Side-chain swaps in a nanobody against a red algal glutaredoxin

The starting design is a nanobody with no reliably placed position on its target, a glutaredoxin from Rhodymeniophycidae. Nothing here has been measured: structures and effects on binding all come from a model.

Target sequence: MALSFVSTLGRLPLSPLGLGRSSARCAVRPRWFASSASIVDNAITENNVMVFSASYCPYCRQVKSLFNELDVDHTVWELDERADGDDIKGVLLEKTGQRTVPNVFIGGKHVGGCDDTMALYDGGKLLGMVNA

Starting nanobody: QVQLVESGGGVVQAGGSLRLSCAASGSIKKILSMAWYRQAPGNVRRLVAAIINFLGSINYEDSVRGRFTISRDNAENTVSLQMNSLKPEDTAIYYCNVEALLREVFKVENSWGQGTQVTVSS

A model of the two together, with the target as the first chain:
Amino acid sequence: MALSFVSTLGRLPLSPLGLGRSSARCAVRPRWFASSASIVDNAITENNVMVFSASYCPYCRQVKSLFNELDVDHTVWELDERADGDDIKGVLLEKTGQRTVPNVFIGGKHVGGCDDTMALYDGGKLLGMVNA
Amino acid sequence: QVQLVESGGGVVQAGGSLRLSCAASGSIKKILSMAWYRQAPGNVRRLVAAIINFLGSINYEDSVRGRFTISRDNAENTVSLQMNSLKPEDTAIYYCNVEALLREVFKVENSWGQGTQVTVSS
């Protein structure tokens, strides 16, 4: 699958602006939101276990530790270490209603946060979801 | 398969001490949690103490806090329960419980010991 990255838009009226290297940040509404939405959608679909995380968050560490202990491959984006981290949080809030990290997806489906992930584990359903 | 061997039970007078031990063996890739439960006559099996490795936490039932200590022995696959200041209400069958990721299959097995009797006389 090629990453379906969306075009960048400029001010209005009009054509997306494909340039803008090194120095300037492009506009925010609504087209660059669509670009961030594609980035998030691709991350969720391309990674069977996708964890949106913050590097300083103890609940995020608990979720990552669980997957590591279970020997489950998982992809982690540390949103506090990304330039587009706030944009990604905004997309996740729009998609799921969840403002917080960890924000976990398995098989393209939203699991939720730390408590939701631990509940699936405690109920014996987590590995089945990973392998579905 | 995970096999559990429990030891250390017996009869002790109130105020005394016992140390329970549980050794896990078999096709274990990783121990995820180790716990002790107990069941008094006519009651359900209840958690006494647990070590949950991926949370880095140790939990105790309120009635045993400060008197019982759960620990991992020198062997990583062995859990012990040091029981001090024993009371008659601690009389029960004690069961070891282990959650382990199995070596040859992608599965978590929840295993129970056969139980060891602890009797605390007045």

Residues are numbered sequentially along each chain, not by an antibody scheme. Swaps are made in the nanobody's binding loops, CDR1 to CDR3. Each variant is built on and compared with the incumbent, the best design so far.

1. Where does the K30D+F54W+E99D variant land relative to the incumbent? Prediction: Below it. The swaps reverse a charge in CDR1, enlarge a ring in CDR2 and shorten an acid in CDR3. Neither design docks convincingly, so contacts cannot explain the drop.

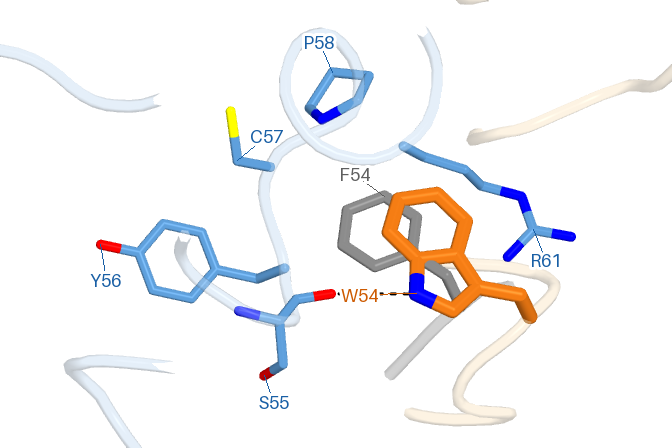
F54W near target Tyr56, Pro58 and Arg61, with the old binder overlaid on the new pose, the old side chain gray, the new one orange and target residues blue. Only one of the repeated predictions is pictured each time, with dashes for its possible hydrogen bonds; the text follows the consensus of the predictions, so the two can differ.

2. Would the L101H variant be expected to bind less well than the incumbent? Prediction: Yes, less well. A polar ring replaces a hydrophobic side chain in CDR3, and the placement remains too uncertain to say why that hurts.

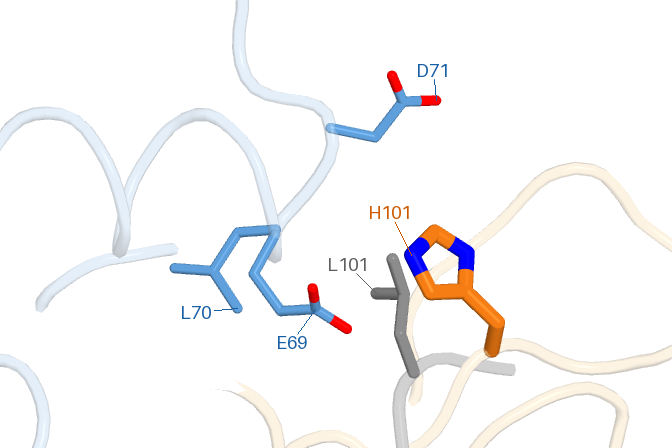
L101H near target Glu69, Leu70 and Asp71.

3. Would E99Y+F106R be expected to raise or lower binding? Prediction: Lower it, most likely. CDR3 loses an acid, gains a base and has an aromatic ring in a different place, with still no dependable interface to interpret.

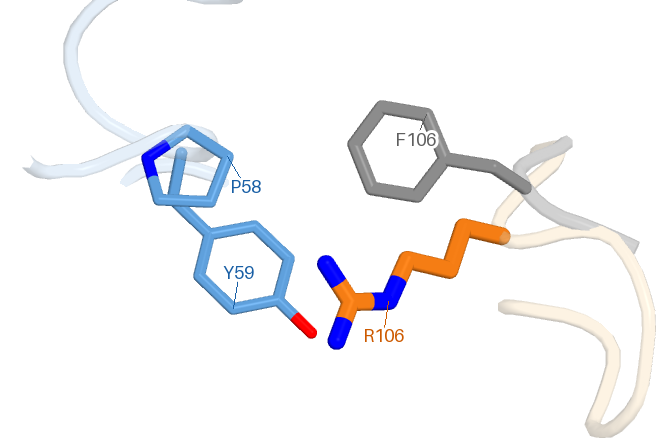
F106R near target Pro58 and Tyr59, with the old binder overlaid on the new pose.

4. Is L32V+L55M favourable or unfavourable for predicted binding? Prediction: Unfavourable. Both swaps stay hydrophobic, shortening a CDR1 side chain and making one in CDR2 more flexible. The docking stays unresolved, as does the cause.

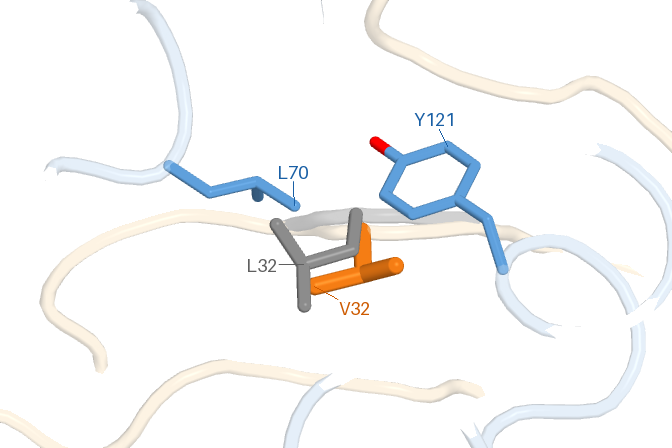
L32V near target Leu70 and Tyr121, with the old binder overlaid on the new pose.

5. What does K30S+L32E do to modelled binding? Prediction: It impairs binding. CDR1 gives up a positive charge and trades a hydrophobic residue for an acid. No trustworthy contacts emerge, and the starting design remains the incumbent.

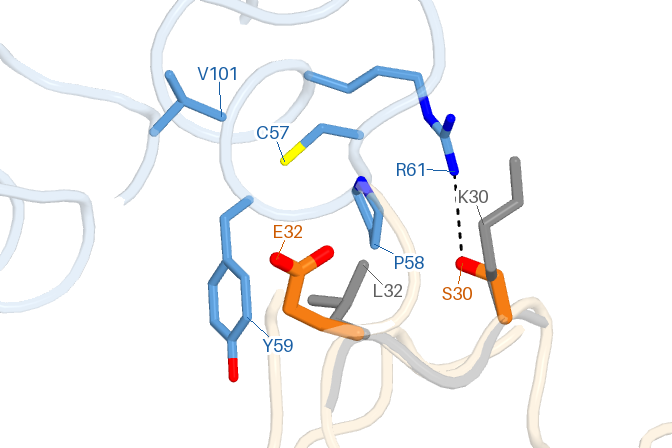
K30S+L32E near target Pro58, Tyr59 and Arg61, with the old binder overlaid on the new pose.

6. Is the F106W+K107E variant expected to hold the target as well as the incumbent? Prediction: Yes, and far better. A well-defined complex appears. In CDR3, Trp106 lies against target Asp71, Val72, Leu127 and Asn131 and hydrogen-bonds to the backbone of Leu70, which phenylalanine, lacking a ring NH, could not do. The binder's Glu107 only grazes target Leu127. Tryptophan looks the likelier cause, though the swaps are not separated. Both carry forward.

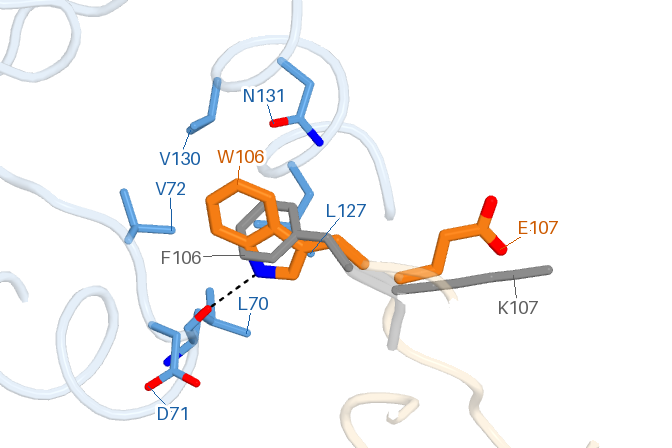
F106W+K107E near target Leu70, Asp71, Val72, Leu127 and Asn131.

7. Where does K29S+K30R+W106G land relative to the incumbent? Prediction: Far below it. The defined pose is lost. In the incumbent, CDR1's Lys29 and Lys30 form salt bridges with target Asp71 and Glu69, respectively. Arginine keeps its position positive, but serine drops a charge and glycine removes the whole tryptophan ring. Any of the swaps could contribute.

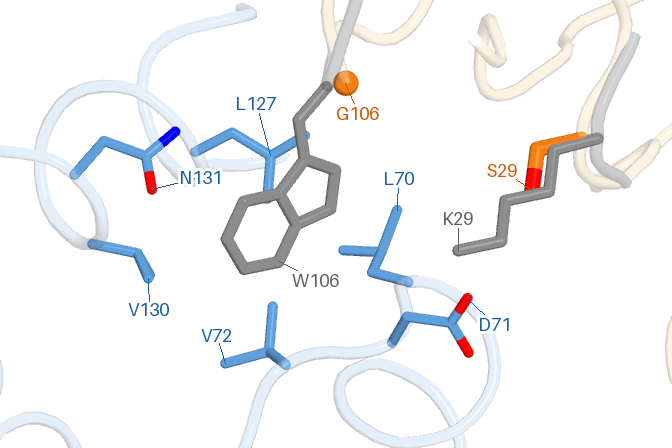
W106G and K29S near target Leu70, Asp71, Val72 and Leu127, overlaid on the earlier pose.

8. Would L32A+N53R+E107D be expected to bind less well than the incumbent? Prediction: Yes, far less well, with no reliable docking. The binder's Leu32 nestles against target Glu69, Leu70 and Tyr121, a patch alanine is probably too short to fill. Its Asn53 and Glu107 only brush target Glu69 and Leu127, although the bulkier arginine could also interfere.

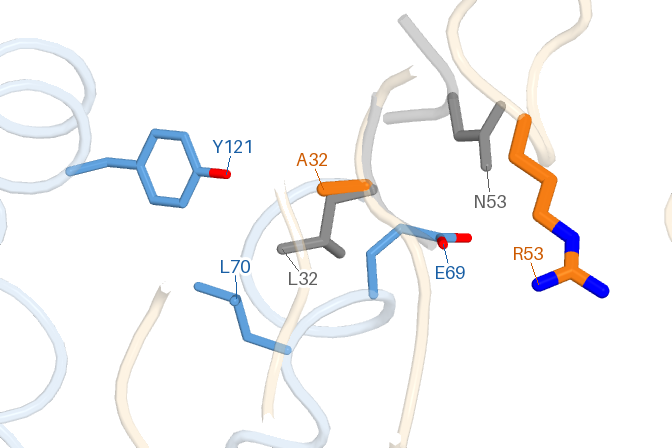
L32A and N53R near target Glu69, Leu70 and Tyr121, overlaid on the earlier pose.

9. Would L101W be expected to raise or lower binding? Prediction: Lower it sharply. The binder's Leu101 rests on target Leu70, and with tryptophan there the complex is no longer well defined. The large ring plausibly does not fit a space that suits leucine.

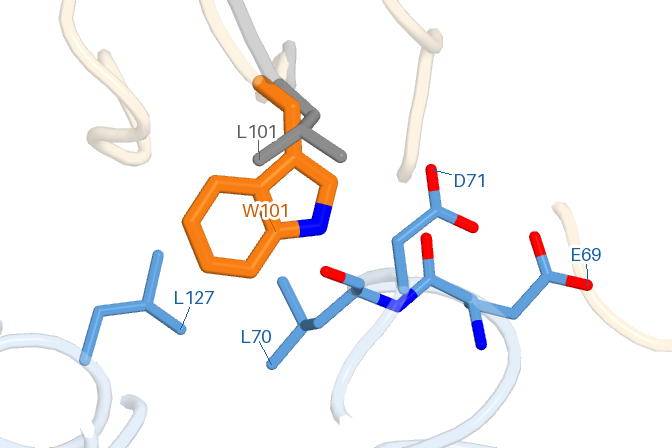
L101W near target Glu69, Leu70, Asp71 and Leu127, overlaid on the earlier pose.

10. Is L32M favourable or unfavourable for predicted binding? Prediction: Favourable. Methionine meets the same target residues as leucine: Glu69, Leu70 and Tyr121. The contacts therefore do not explain the gain, though a longer, unbranched side chain may settle more snugly among them. This variant becomes the incumbent.

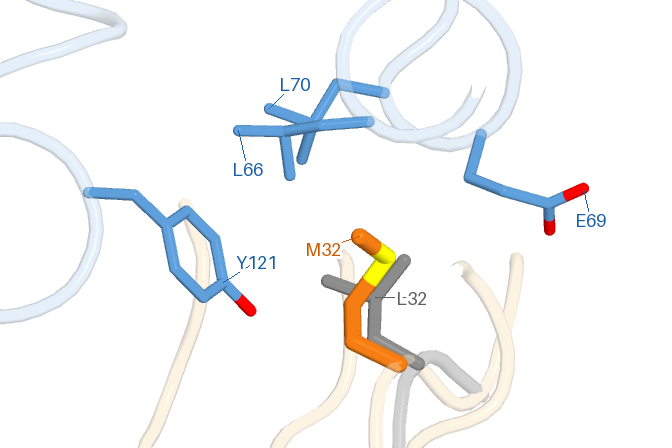
L32M near target Leu66, Glu69, Leu70 and Tyr121.

11. What does E99K+E104D+V105P do to modelled binding? Prediction: It enhances binding. The binder's Glu99 hydrogen-bonds to target Tyr121, whereas Lys99 lies along that ring and forms a salt bridge with target Asp122. Positions 104 and 105 make no lasting contact before or after. The binder's Lys30 gains a salt bridge to target Asp71 and a hydrogen bond to the Glu69 backbone, while its Phe54 trades a backbone hydrogen bond to target Ser65 for packing. Lysine suits this acidic surface, but a change in CDR3 shape could also help. All three swaps carry forward.

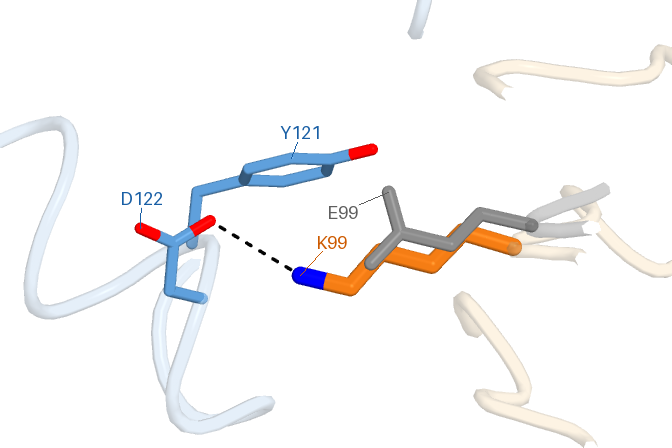
E99K near target Tyr121 and Asp122.

12. Is K30N+L55I+W106F expected to hold the target as well as the incumbent? Prediction: No, far less well. The nanobody loses its settled position. Asparagine cannot make Lys30's salt bridges to target Glu69 and Asp71, and phenylalanine cannot make Trp106's hydrogen bond to the target backbone. Isoleucine also reshapes the side chain touching target Gln62. The blame cannot be divided.

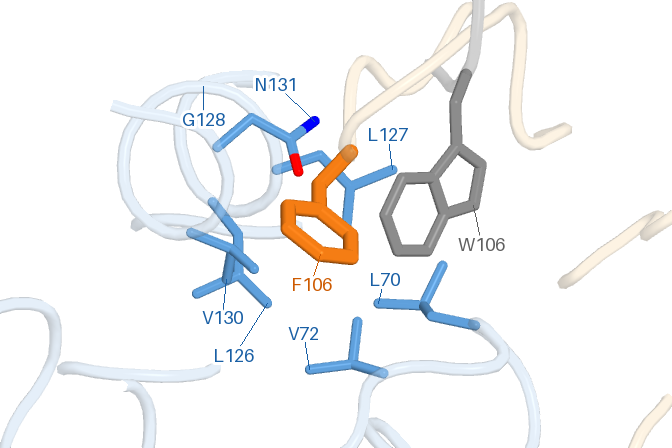
W106F near target Leu70, Val72, Leu127 and Asn131, overlaid on the earlier pose.

13. Where does N110D land relative to the incumbent? Prediction: On par. This CDR3 position has no persistent target contact with either side chain. The salt bridge from the binder's Lys99 to target Asp122 disappears, suggesting that it is not essential by itself. The swap is not kept.

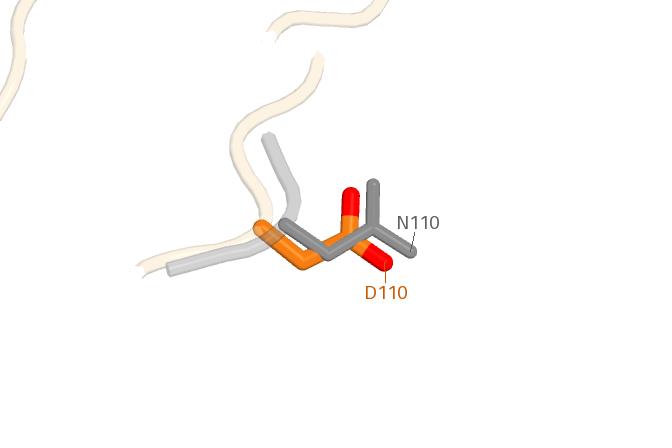
N110D, with no target residue close enough to draw.

14. Would L55S+L101Y+E107Y be expected to bind less well than the incumbent? Prediction: Yes, much less well, and the placement becomes uncertain. The replaced residues touch target Gln62, Leu70 and, faintly, Leu127, respectively. Tyrosine at 101 may crowd the site as tryptophan seems to, but the other swaps cannot be cleared.

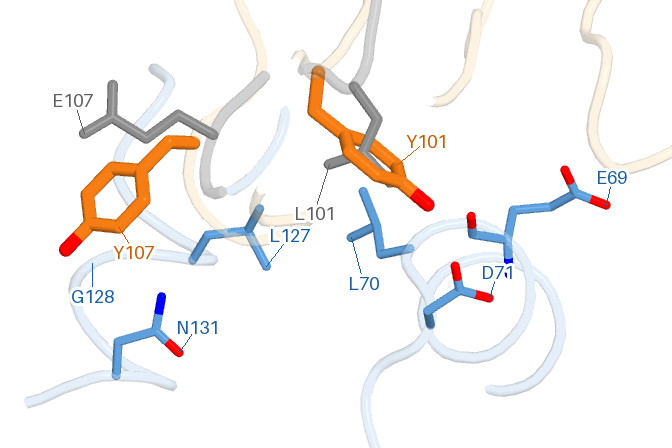
L101Y and E107Y near target Glu69, Leu70, Leu127 and Asn131, overlaid on the earlier pose.

15. Would L101I be expected to raise or lower binding? Prediction: Lower it, most likely. Isoleucine still meets target Leu70, and the binder's Val108 gains contact with target Leu127. However, the binder's Lys30 loses its packing against target Glu69 and its salt bridge to Asp71. Branching closer to the backbone may nudge the neighbouring loop, so shape seems to matter as well as size.

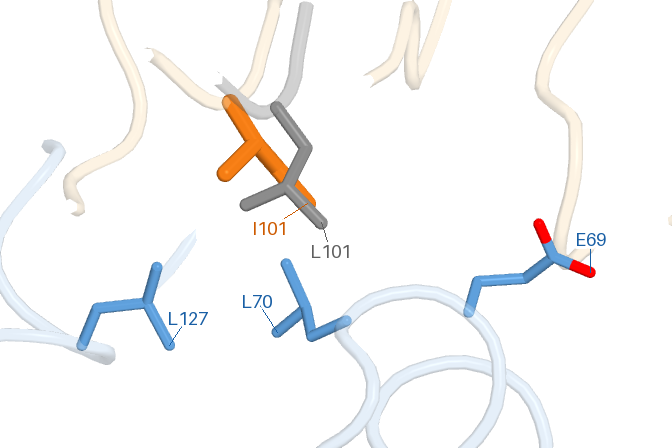
L101I near target Glu69, Leu70 and Leu127.

16. Is G56P favourable or unfavourable for predicted binding? Prediction: Favourable. Neither residue makes sustained contact with the target, but the binder's nearby Asn53 now leans against target Glu69. Proline restricts the backbone and may hold CDR2 in a useful shape. This variant becomes the incumbent.

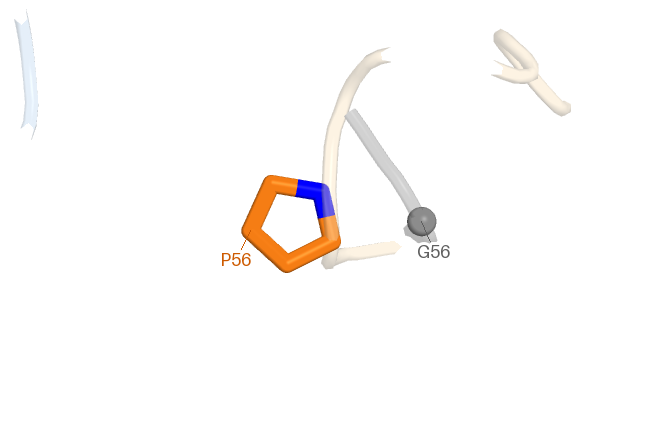
G56P, with no target residue close enough to draw.

17. What does M32S do to modelled binding? Prediction: It impairs binding severely. Serine still touches target Glu69 and Tyr121 and even hydrogen-bonds to the latter, but no longer reaches Leu70. The binder's Lys99 also goes from a salt bridge to simple contact with target Asp122. A new hydrogen bond apparently cannot make up for lost hydrophobic filling.

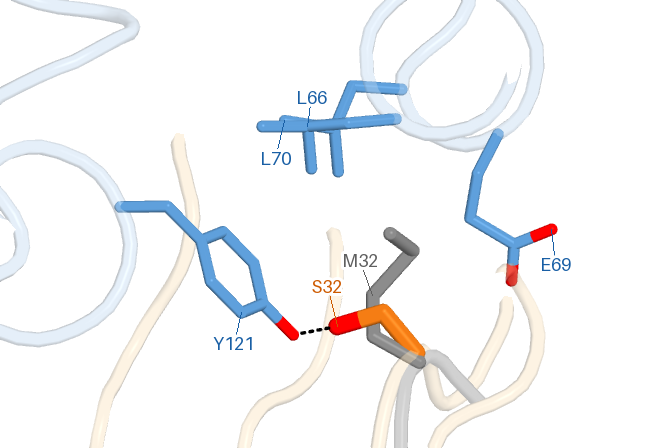
M32S near target Leu66, Glu69, Leu70 and Tyr121.

18. Is K29R+M32L+E107Y expected to hold the target as well as the incumbent? Prediction: No, less well. The binder's Arg29 keeps the salt bridge to target Asp71, its Leu32 keeps methionine's partners, and its Tyr107 still just skims target Leu127. The contacts offer no explanation, though the result agrees with the earlier preference for methionine at 32.

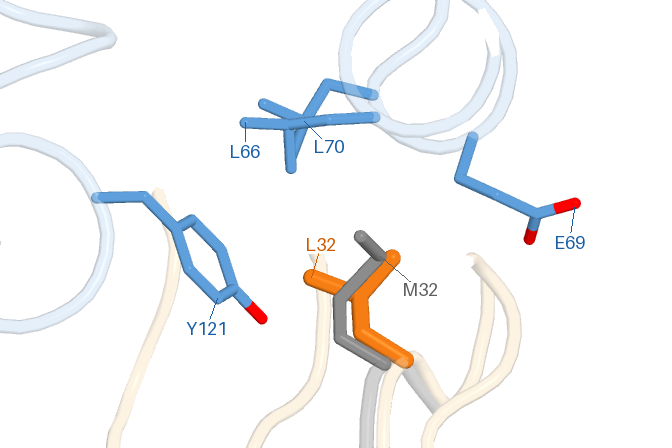
M32L near target Leu66, Glu69, Leu70 and Tyr121.

The best design overall is variant 16, carrying L32M+G56P+E99K+E104D+V105P+F106W+K107E. It has a well-defined modelled interface and is predicted to bind far better than the start.

Final nanobody: QVQLVESGGGVVQAGGSLRLSCAASGSIKKIMSMAWYRQAPGNVRRLVAAIINFLPSINYEDSVRGRFTISRDNAENTVSLQMNSLKPEDTAIYYCNVKALLRDPWEVENSWGQGTQVTVSS

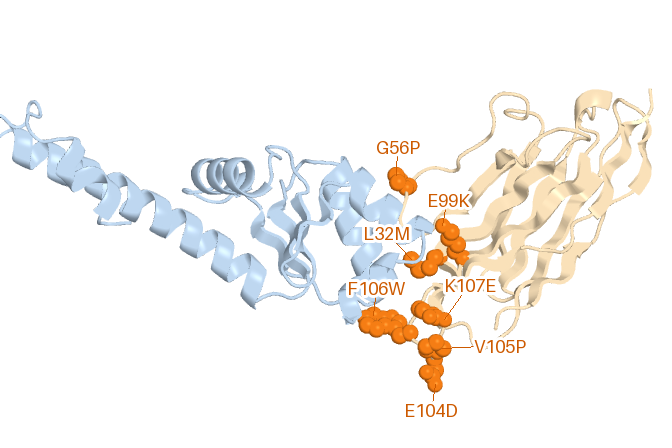
The final complex, with the target pale blue, the binder pale orange and side chains that differ from the start as orange spheres.

The predictions favour a binder that covers the target's helical patch around Leu70 and Tyr121 with hydrophobic side chains and meets the surrounding acids with positive ones. On the binder, that means methionine at 32, leucine at 101 and tryptophan at 106, whose ring lies against target Val72, Leu127 and Asn131 while hydrogen-bonding to the Leu70 backbone. Lysines at 29 and 30 pair with target Asp71 and Glu69, and one at 99 with Asp122, though none is tested alone.

In CDR2, Phe54 covers target Ser65, Leu66, Met118 and Tyr121, Leu55 meets Gln62, and Asn53 hydrogen-bonds to Glu69, with proline favoured behind them at 56. CDR3's Val108 adds contact with target Tyr121. The predictions argue against small or polar residues at binder position 32, aromatic rings or isoleucine at 101 and, on the evidence of combined swaps only, giving up Trp106 or the CDR1 lysines.